# Mutations in a minibinder against a group II intron maturase-specific domain

Target sequence: MTGSSLADLAREINPIVRGWIGYYGRFYPSELVKSLKRINHYLMRWAMQKYKRLRRRRMRAWDGLGKAARLYPGLFAHWKLVRP

Starting binder sequence: MSLFEKGFRVLKRLAREKVENGNMSAEEAREILEKYEEERKKSSGPEPRKSLIIFLDALEEIFR

Folding the sequences together gives this model.
Amino acid sequence: MTGSSLADLAREINPIVRGWIGYYGRFYPSELVKSLKRINHYLMRWAMQKYKRLRRRRMRAWDGLGKAARLYPGLFAHWKLVRP
Amino acid sequence: MSLFEKGFRVLKRLAREKVENGNMSAEEAREILEKYEEERKKSSGPEPRKSLIIFLDALEEIFR
């Protein structure tokens, strides 16, 4: 389970996201925000498909992701810009 | 490691998890990953903007 946890996913995604923030953030901030919001949507769907208790329960998955972001605001690099 | 290579590693892991969970066939996973690599080749060396779009499009296919 640790190999597929939310923290493990963040560890893999954060270097990519930090690179995008560095490239987009100065000159294309609105495009960056739109793209980072897509990431939160896919994290919600990843959770829905990974955990049986969240299958077909979109609002519960979204609430859980939001709670994780409030508890661990630095977990994903993009959450300081767009929190779910 | 480039943003493309980092993105590819993440997509492989996510696709593998879907195959292991029975939510995607191995053939579907291979096709998505091959399309990601082909889109990168078409860009003639990716700028960060294209790598973001290509990655997000591949994610959409994985989680459609």
């Amino acid at each position: 389970m640790t190999g597929s946890s939310l923290a493990d996913l963040a560890r893999e995604i954060n270097p990519i996201v930090r690179g995008w923030i560095g490239y987009y953030g100065r000159f294309y901030p609105s495009e960056l925000v739109k793209s980072l919001k897509r990431i939160n949507h896919y994290l919600m769907r990843w959770a829905m498909q990974k955990y049986k208790r969240l299958r077909r329960r979109r609002m519960r998955a979204w609430d859980g992701l939001g709670k994780a972001a409030r508890l661990y605001p630095g977990l994903f690099a993009h959450w300081k810009l767009v929190r779910p | 490691m480039s943003l493309f290579e980092k993105g590819f590693r993440v997509l492989k892991r996510l696709a593998r998890e879907k195959v292991e969970n029975g939510n995607m066939s191995a053939e579907e996973a291979r096709e998505i990953l091959e399309k990601y690599e082909e889109e990168r080749k078409k860009s003639s060396g990716p700028e960060p903007r294209k790598s973001l779009i290509i990655f997000l499009d591949a994610l959409e296919e994985i989680f459609r």

The target is a bacterial group II intron maturase-specific domain-containing protein, and the binder has 64 residues. The site is helical, with hydrophobic and aromatic target residues (I13, P15, I16, W20, Y24, Y42, W46) among polar and charged ones (E12, R38, R45, Q49). Binder helices 1 and 3 supply the starting contacts.

All structures and binding changes here are computed, and none has been checked by experiment. Each step mutates the incumbent, the best design so far.

## K18A

K18A produces tighter predicted binding and is carried forward. In helix 1, K18 hydrogen bonds to target Q49, whereas alanine has no steady contact. Losing a bond does not explain the gain, though alanine's preference for helices may contribute.

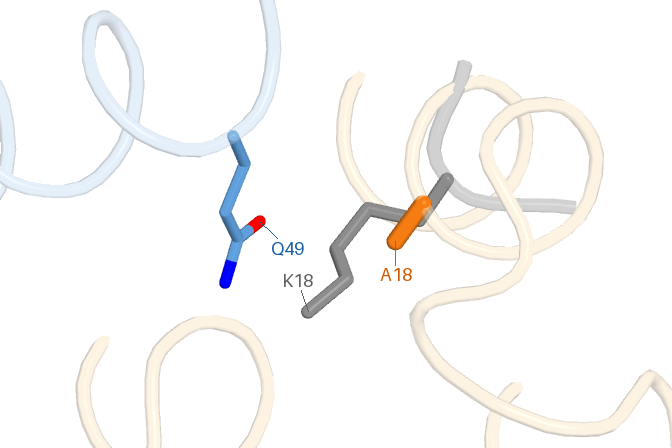
K18A beside target Q49, with the old side chain gray, the new one orange and target residues blue. Each close-up shows one of several predicted models, with close polar atoms joined by dashes; only those that persist from model to model count as bonds in the text.

## K6N

With the incumbent as the baseline, K6N lowers predicted affinity, so lysine stays. K6 in helix 1 rests against target P15 and I16, but asparagine reaches only I16. Its short, polar side chain probably covers this nonpolar patch less well than lysine's carbon stem.

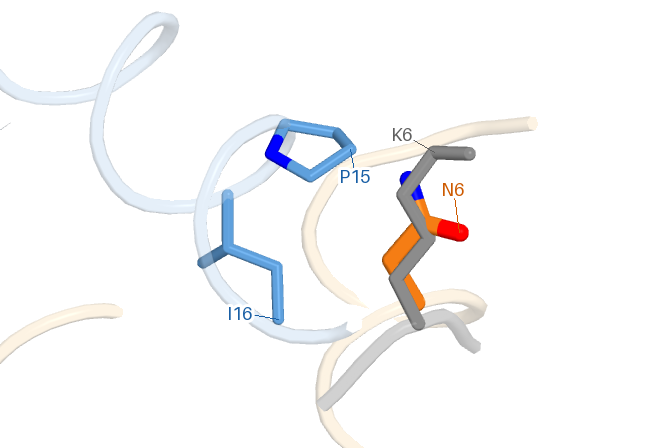
K6N beside target P15 and I16.

## R49N

R49N is a heavy loser for predicted binding and is dropped. R49 in helix 3 lies against target Y24 and shares a backbone hydrogen bond with it. The variant cannot be placed confidently on the target, so loss of this interaction is only a plausible cause.

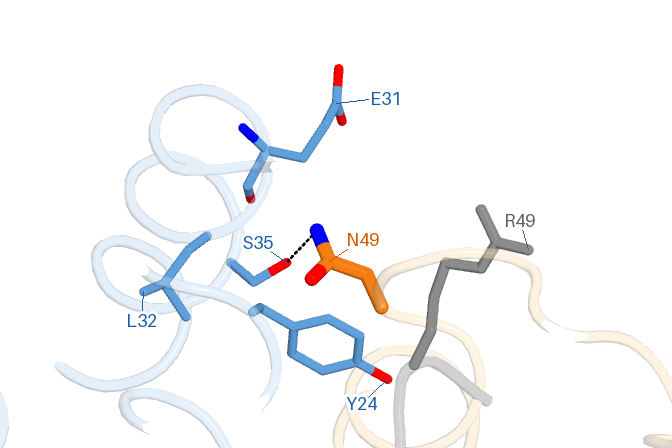
R49N with target Y24, E31, L32 and S35.

## N23E

Following N23E, the target is expected to be bound less well, and the incumbent stands. This loop position touches target Q49 with either side chain, and glutamate adds a salt bridge to target R55. The contacts leave the decline unexplained.

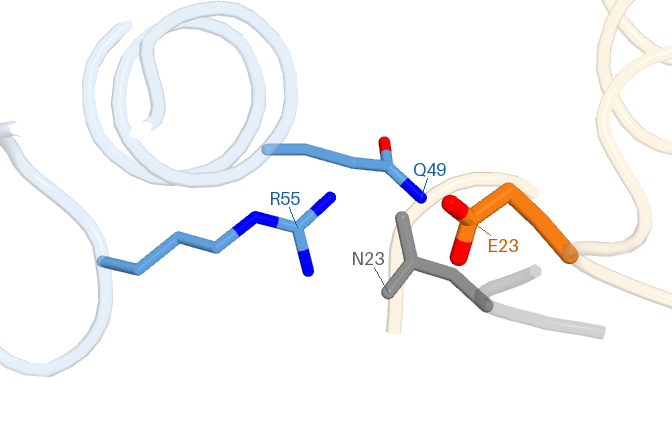
N23E with target Q49 and R55.

## L56A

In silico, the affinity of L56A declines relative to the incumbent, so leucine is retained. From helix 3, it spans target S35, R38 and Y42, while alanine touches only R38 and loses the backbone hydrogen bond to it. A new contact between binder L52 and target L32 apparently cannot compensate.

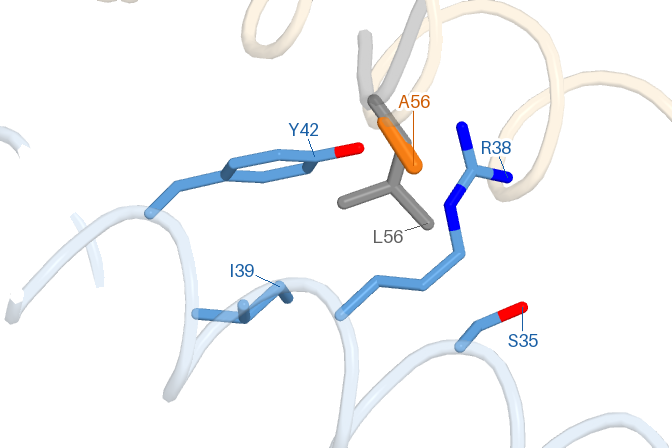
L56A with target S35, R38, I39 and Y42.

## F55W

F55W leaves predicted binding about the same and is not adopted. F55 in helix 3 contacts target I16 and W20. Tryptophan keeps only I16, and binder S51 loses its hydrogen bond to target W20. The larger ring seems tolerated, but the contacts do not show what offsets these losses.

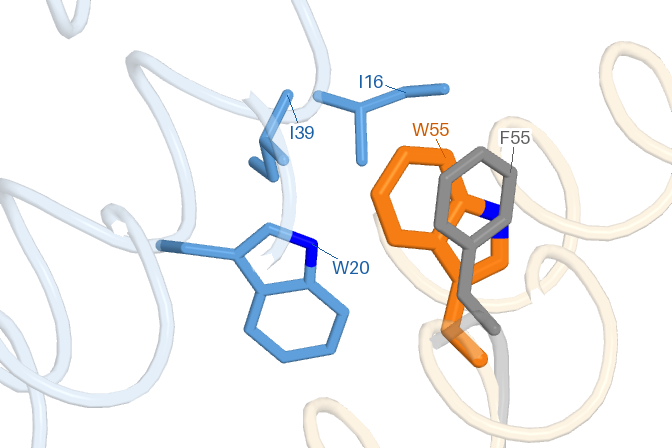
F55W with target I16, W20 and I39.

## K6M+V10I

Against the incumbent, K6M+V10I raises predicted affinity greatly, and both helix 1 mutations are kept. M6 preserves the contacts with target P15 and I16 without lysine's charge, and I10 adds target I13 to valine's contacts with E12 and I16.

Better hydrophobic coverage probably outweighs two losses: the packing of binder R13 against target E12, and the salt bridge from binder E60 to target R38. Neither mutation can be credited alone.

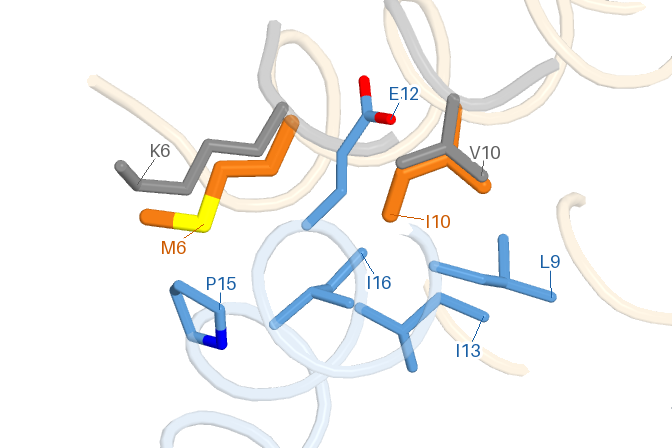
K6M+V10I with target L9, E12, I13, P15 and I16.

## R30A

R30A is roughly neutral for predicted binding and is set aside. Neither side chain at this helix 2 position steadily touches the target, which fits the result. Binder R49 loses contact with target Y28 at no evident cost.

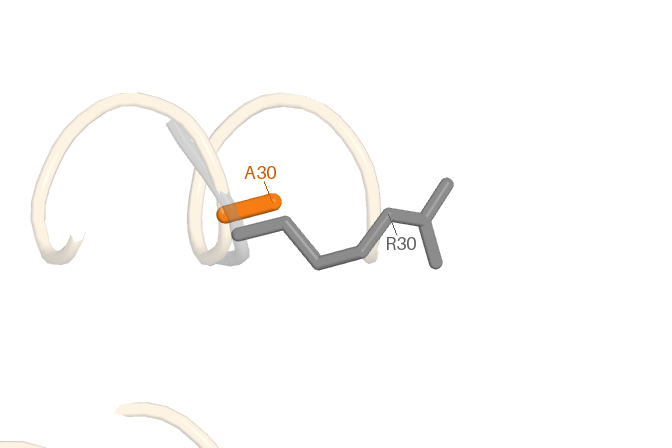
R30A, with no target residue near enough to draw.

## L59G

After L59G, the target is expected to be bound far worse than by the incumbent, which remains. L59 in helix 3 sits against target Y42, a ring that glycine only grazes. Binder L56 gains a backbone hydrogen bond to that tyrosine, but glycine probably leaves a gap and loosens the helix.

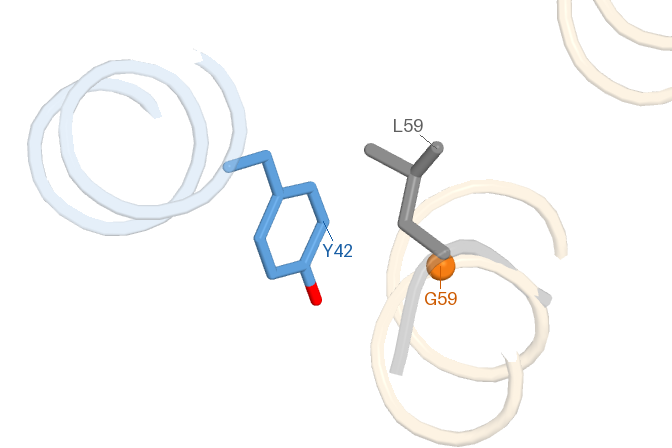
L59G beside target Y42.

## G7K+R13N

The computed affinity of G7K+R13N falls far below the incumbent's, and this helix 1 pair is discarded. K7 makes fuller contact with target I16 than glycine does. N13, however, gives up arginine's salt bridge to target E12 and its contact with L9, while binder S51 loses its bond to target W20. The lost charge pairing is a likely cause, although the mutations are not tested separately.

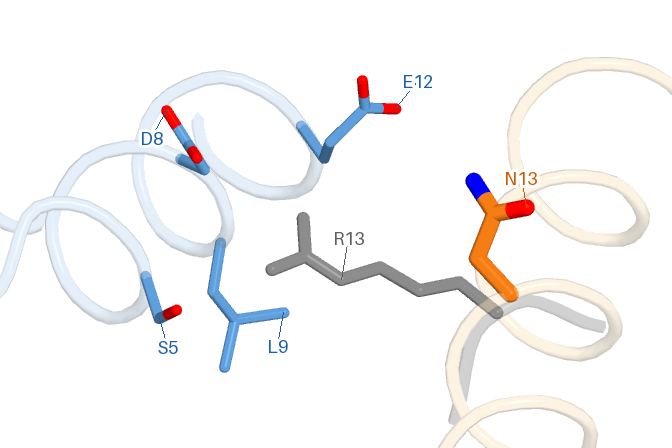
R13N with target S5, D8, L9 and E12.

## L14Q

L14Q produces weaker predicted binding and is rejected. L14 in helix 1 brushes target L9 and W46, and glutamine adds only faint contacts with target E12 and Y42. Binder E60 regains its salt bridge to target R38, but binder E17, N23 and L56 lose interactions with target W46, Q49 and Y42, respectively. Leucine may help position the surrounding interface.

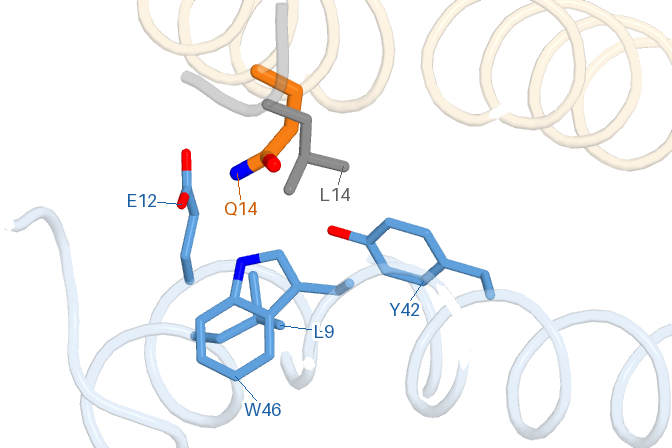
L14Q with target L9, E12, Y42 and W46.

## A18K+E34D

With the incumbent as the baseline, A18K+E34D lowers predicted affinity sharply and is not kept. The restored helix 1 lysine again bonds to target Q49, while position 34 in helix 2 has no steady contact either way. Binder L56 and E60 gain polar interactions with target R38, but binder E17 loses its bond to target W46 and binder N23 its contact with target Q49. The direction agrees with the earlier K18A step, though aspartate, a poor helix former, may share the blame.

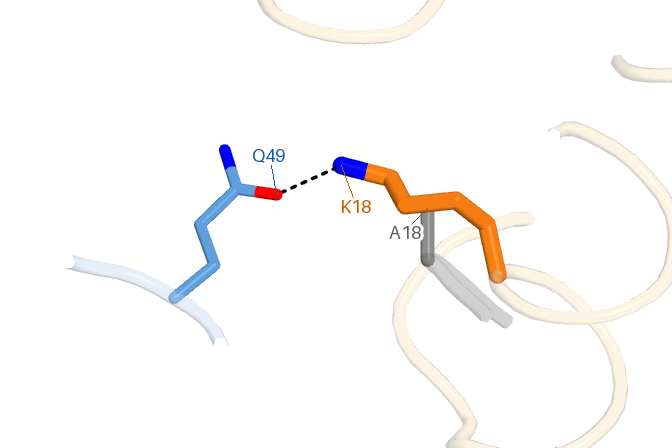
A18K beside target Q49.

## E60W+F63Y

E60W+F63Y loses by a wide margin in predicted binding, leaving the incumbent in place. In helix 3, E60 hydrogen bonds to target Y42 and pairs with target R45, and tryptophan trades both interactions for packing against Y42. Y63 keeps phenylalanine's contacts with target W46 and Q49 and gains a backbone bond to R45, but no longer lies against Y42 or R45. Lost charge and added bulk could both matter.

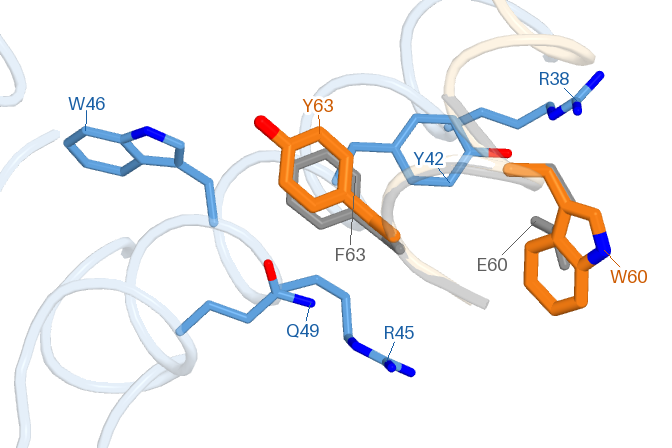
E60W+F63Y with target R38, Y42, R45, W46 and Q49.

## L14W

Following L14W, binding is expected to be worse than the incumbent's, so leucine stays in helix 1. Tryptophan turns a glancing contact with target L9 into firm packing, and binder R13 and L56 gain interactions with target E12 and R38, respectively. These gains do not account for the decline. Since glutamine also fares worse, leucine's size and shape may suit the binder's own fold.

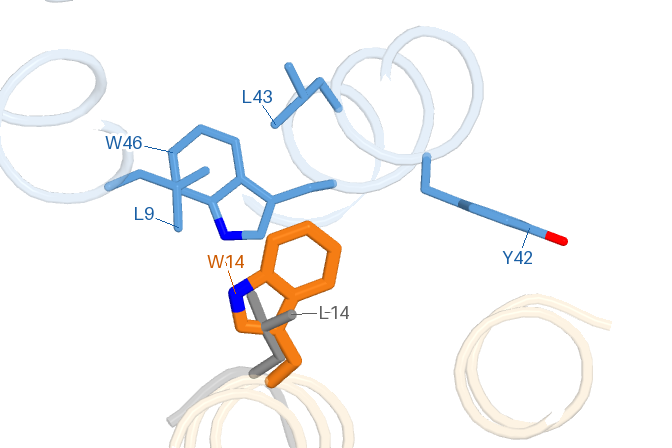
L14W with target L9, Y42, L43 and W46.

## N21A

In silico, N21A improves affinity and becomes the incumbent. N21 in helix 1 only skims target Q49 and K50, whereas alanine settles against Q49. Binder N23 switches from packing to hydrogen bonding with that glutamine, and binder F63 loses contact with it. A small, helix-favoring residue plausibly fits this edge better.

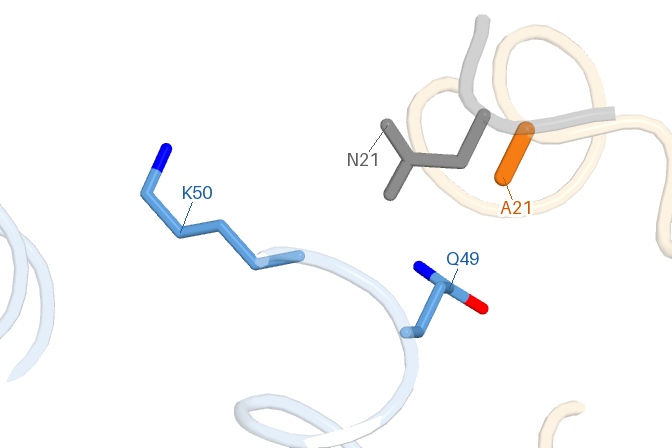
N21A with target Q49 and K50.

## K50A

K50A produces tighter predicted binding and is retained. Binder K50 in helix 3 scarcely reaches target Y24, and alanine has no steady contact. Binder P46 gains contact with target Y23, while binder L3 and L56 lose target G19 and Y42, respectively. These mixed changes give no clear explanation, although alanine may steady the helix.

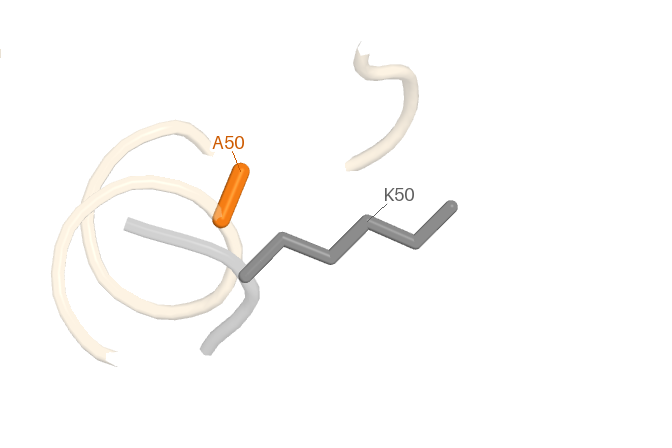
K50A, with no target residue near enough to draw.

## The resulting design

The best design is K6M+V10I+K18A+N21A+K50A. It is predicted to bind far better than the start, and its interface is modelled with confidence.

Final binder sequence: MSLFEMGFRILKRLAREAVEAGNMSAEEAREILEKYEEERKKSSGPEPRASLIIFLDALEEIFR

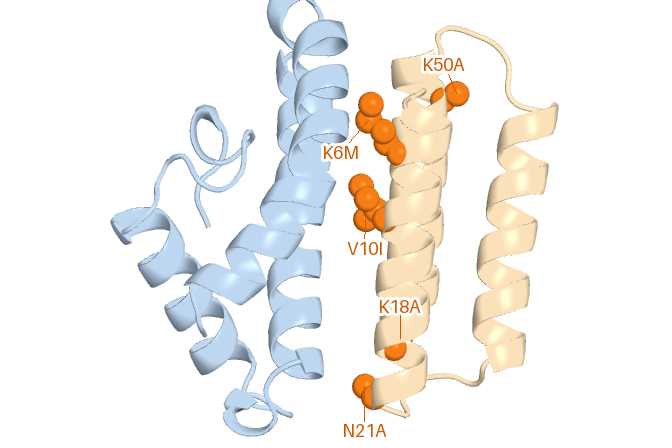
The final complex, with the target pale blue, the binder pale orange and side chains that differ from the start as orange spheres.

## What the target wants from a binder

On helix 1, the predictions favor hydrophobic side chains, L3 with the M6 and I10 pair, over target I13, P15 and I16. Beside them, a long, positive R13 pairs with target D8 and E12. Farther along, binder E17 and loop residue N23 hydrogen bond to target W46 and Q49, and alanine is preferred at binder positions 18 and 21.

On helix 3, they favor arginine at 49 against target Y24, alanine at 50, and leucines at 56 and 59 over target S35, R38 and Y42. Binder S51, L52 and F55 surround target W20, acidic E60 faces the target's arginines, and F63 covers target Y42, R45 and W46.

The predictions disfavor asparagine at binder positions 6 and 49, trimming L56 or L59, glutamate at 23, and glutamine or tryptophan at 14, as well as the pairs that replace R13, A18 or E60. An added salt bridge or a larger ring is not enough by itself to improve predicted binding.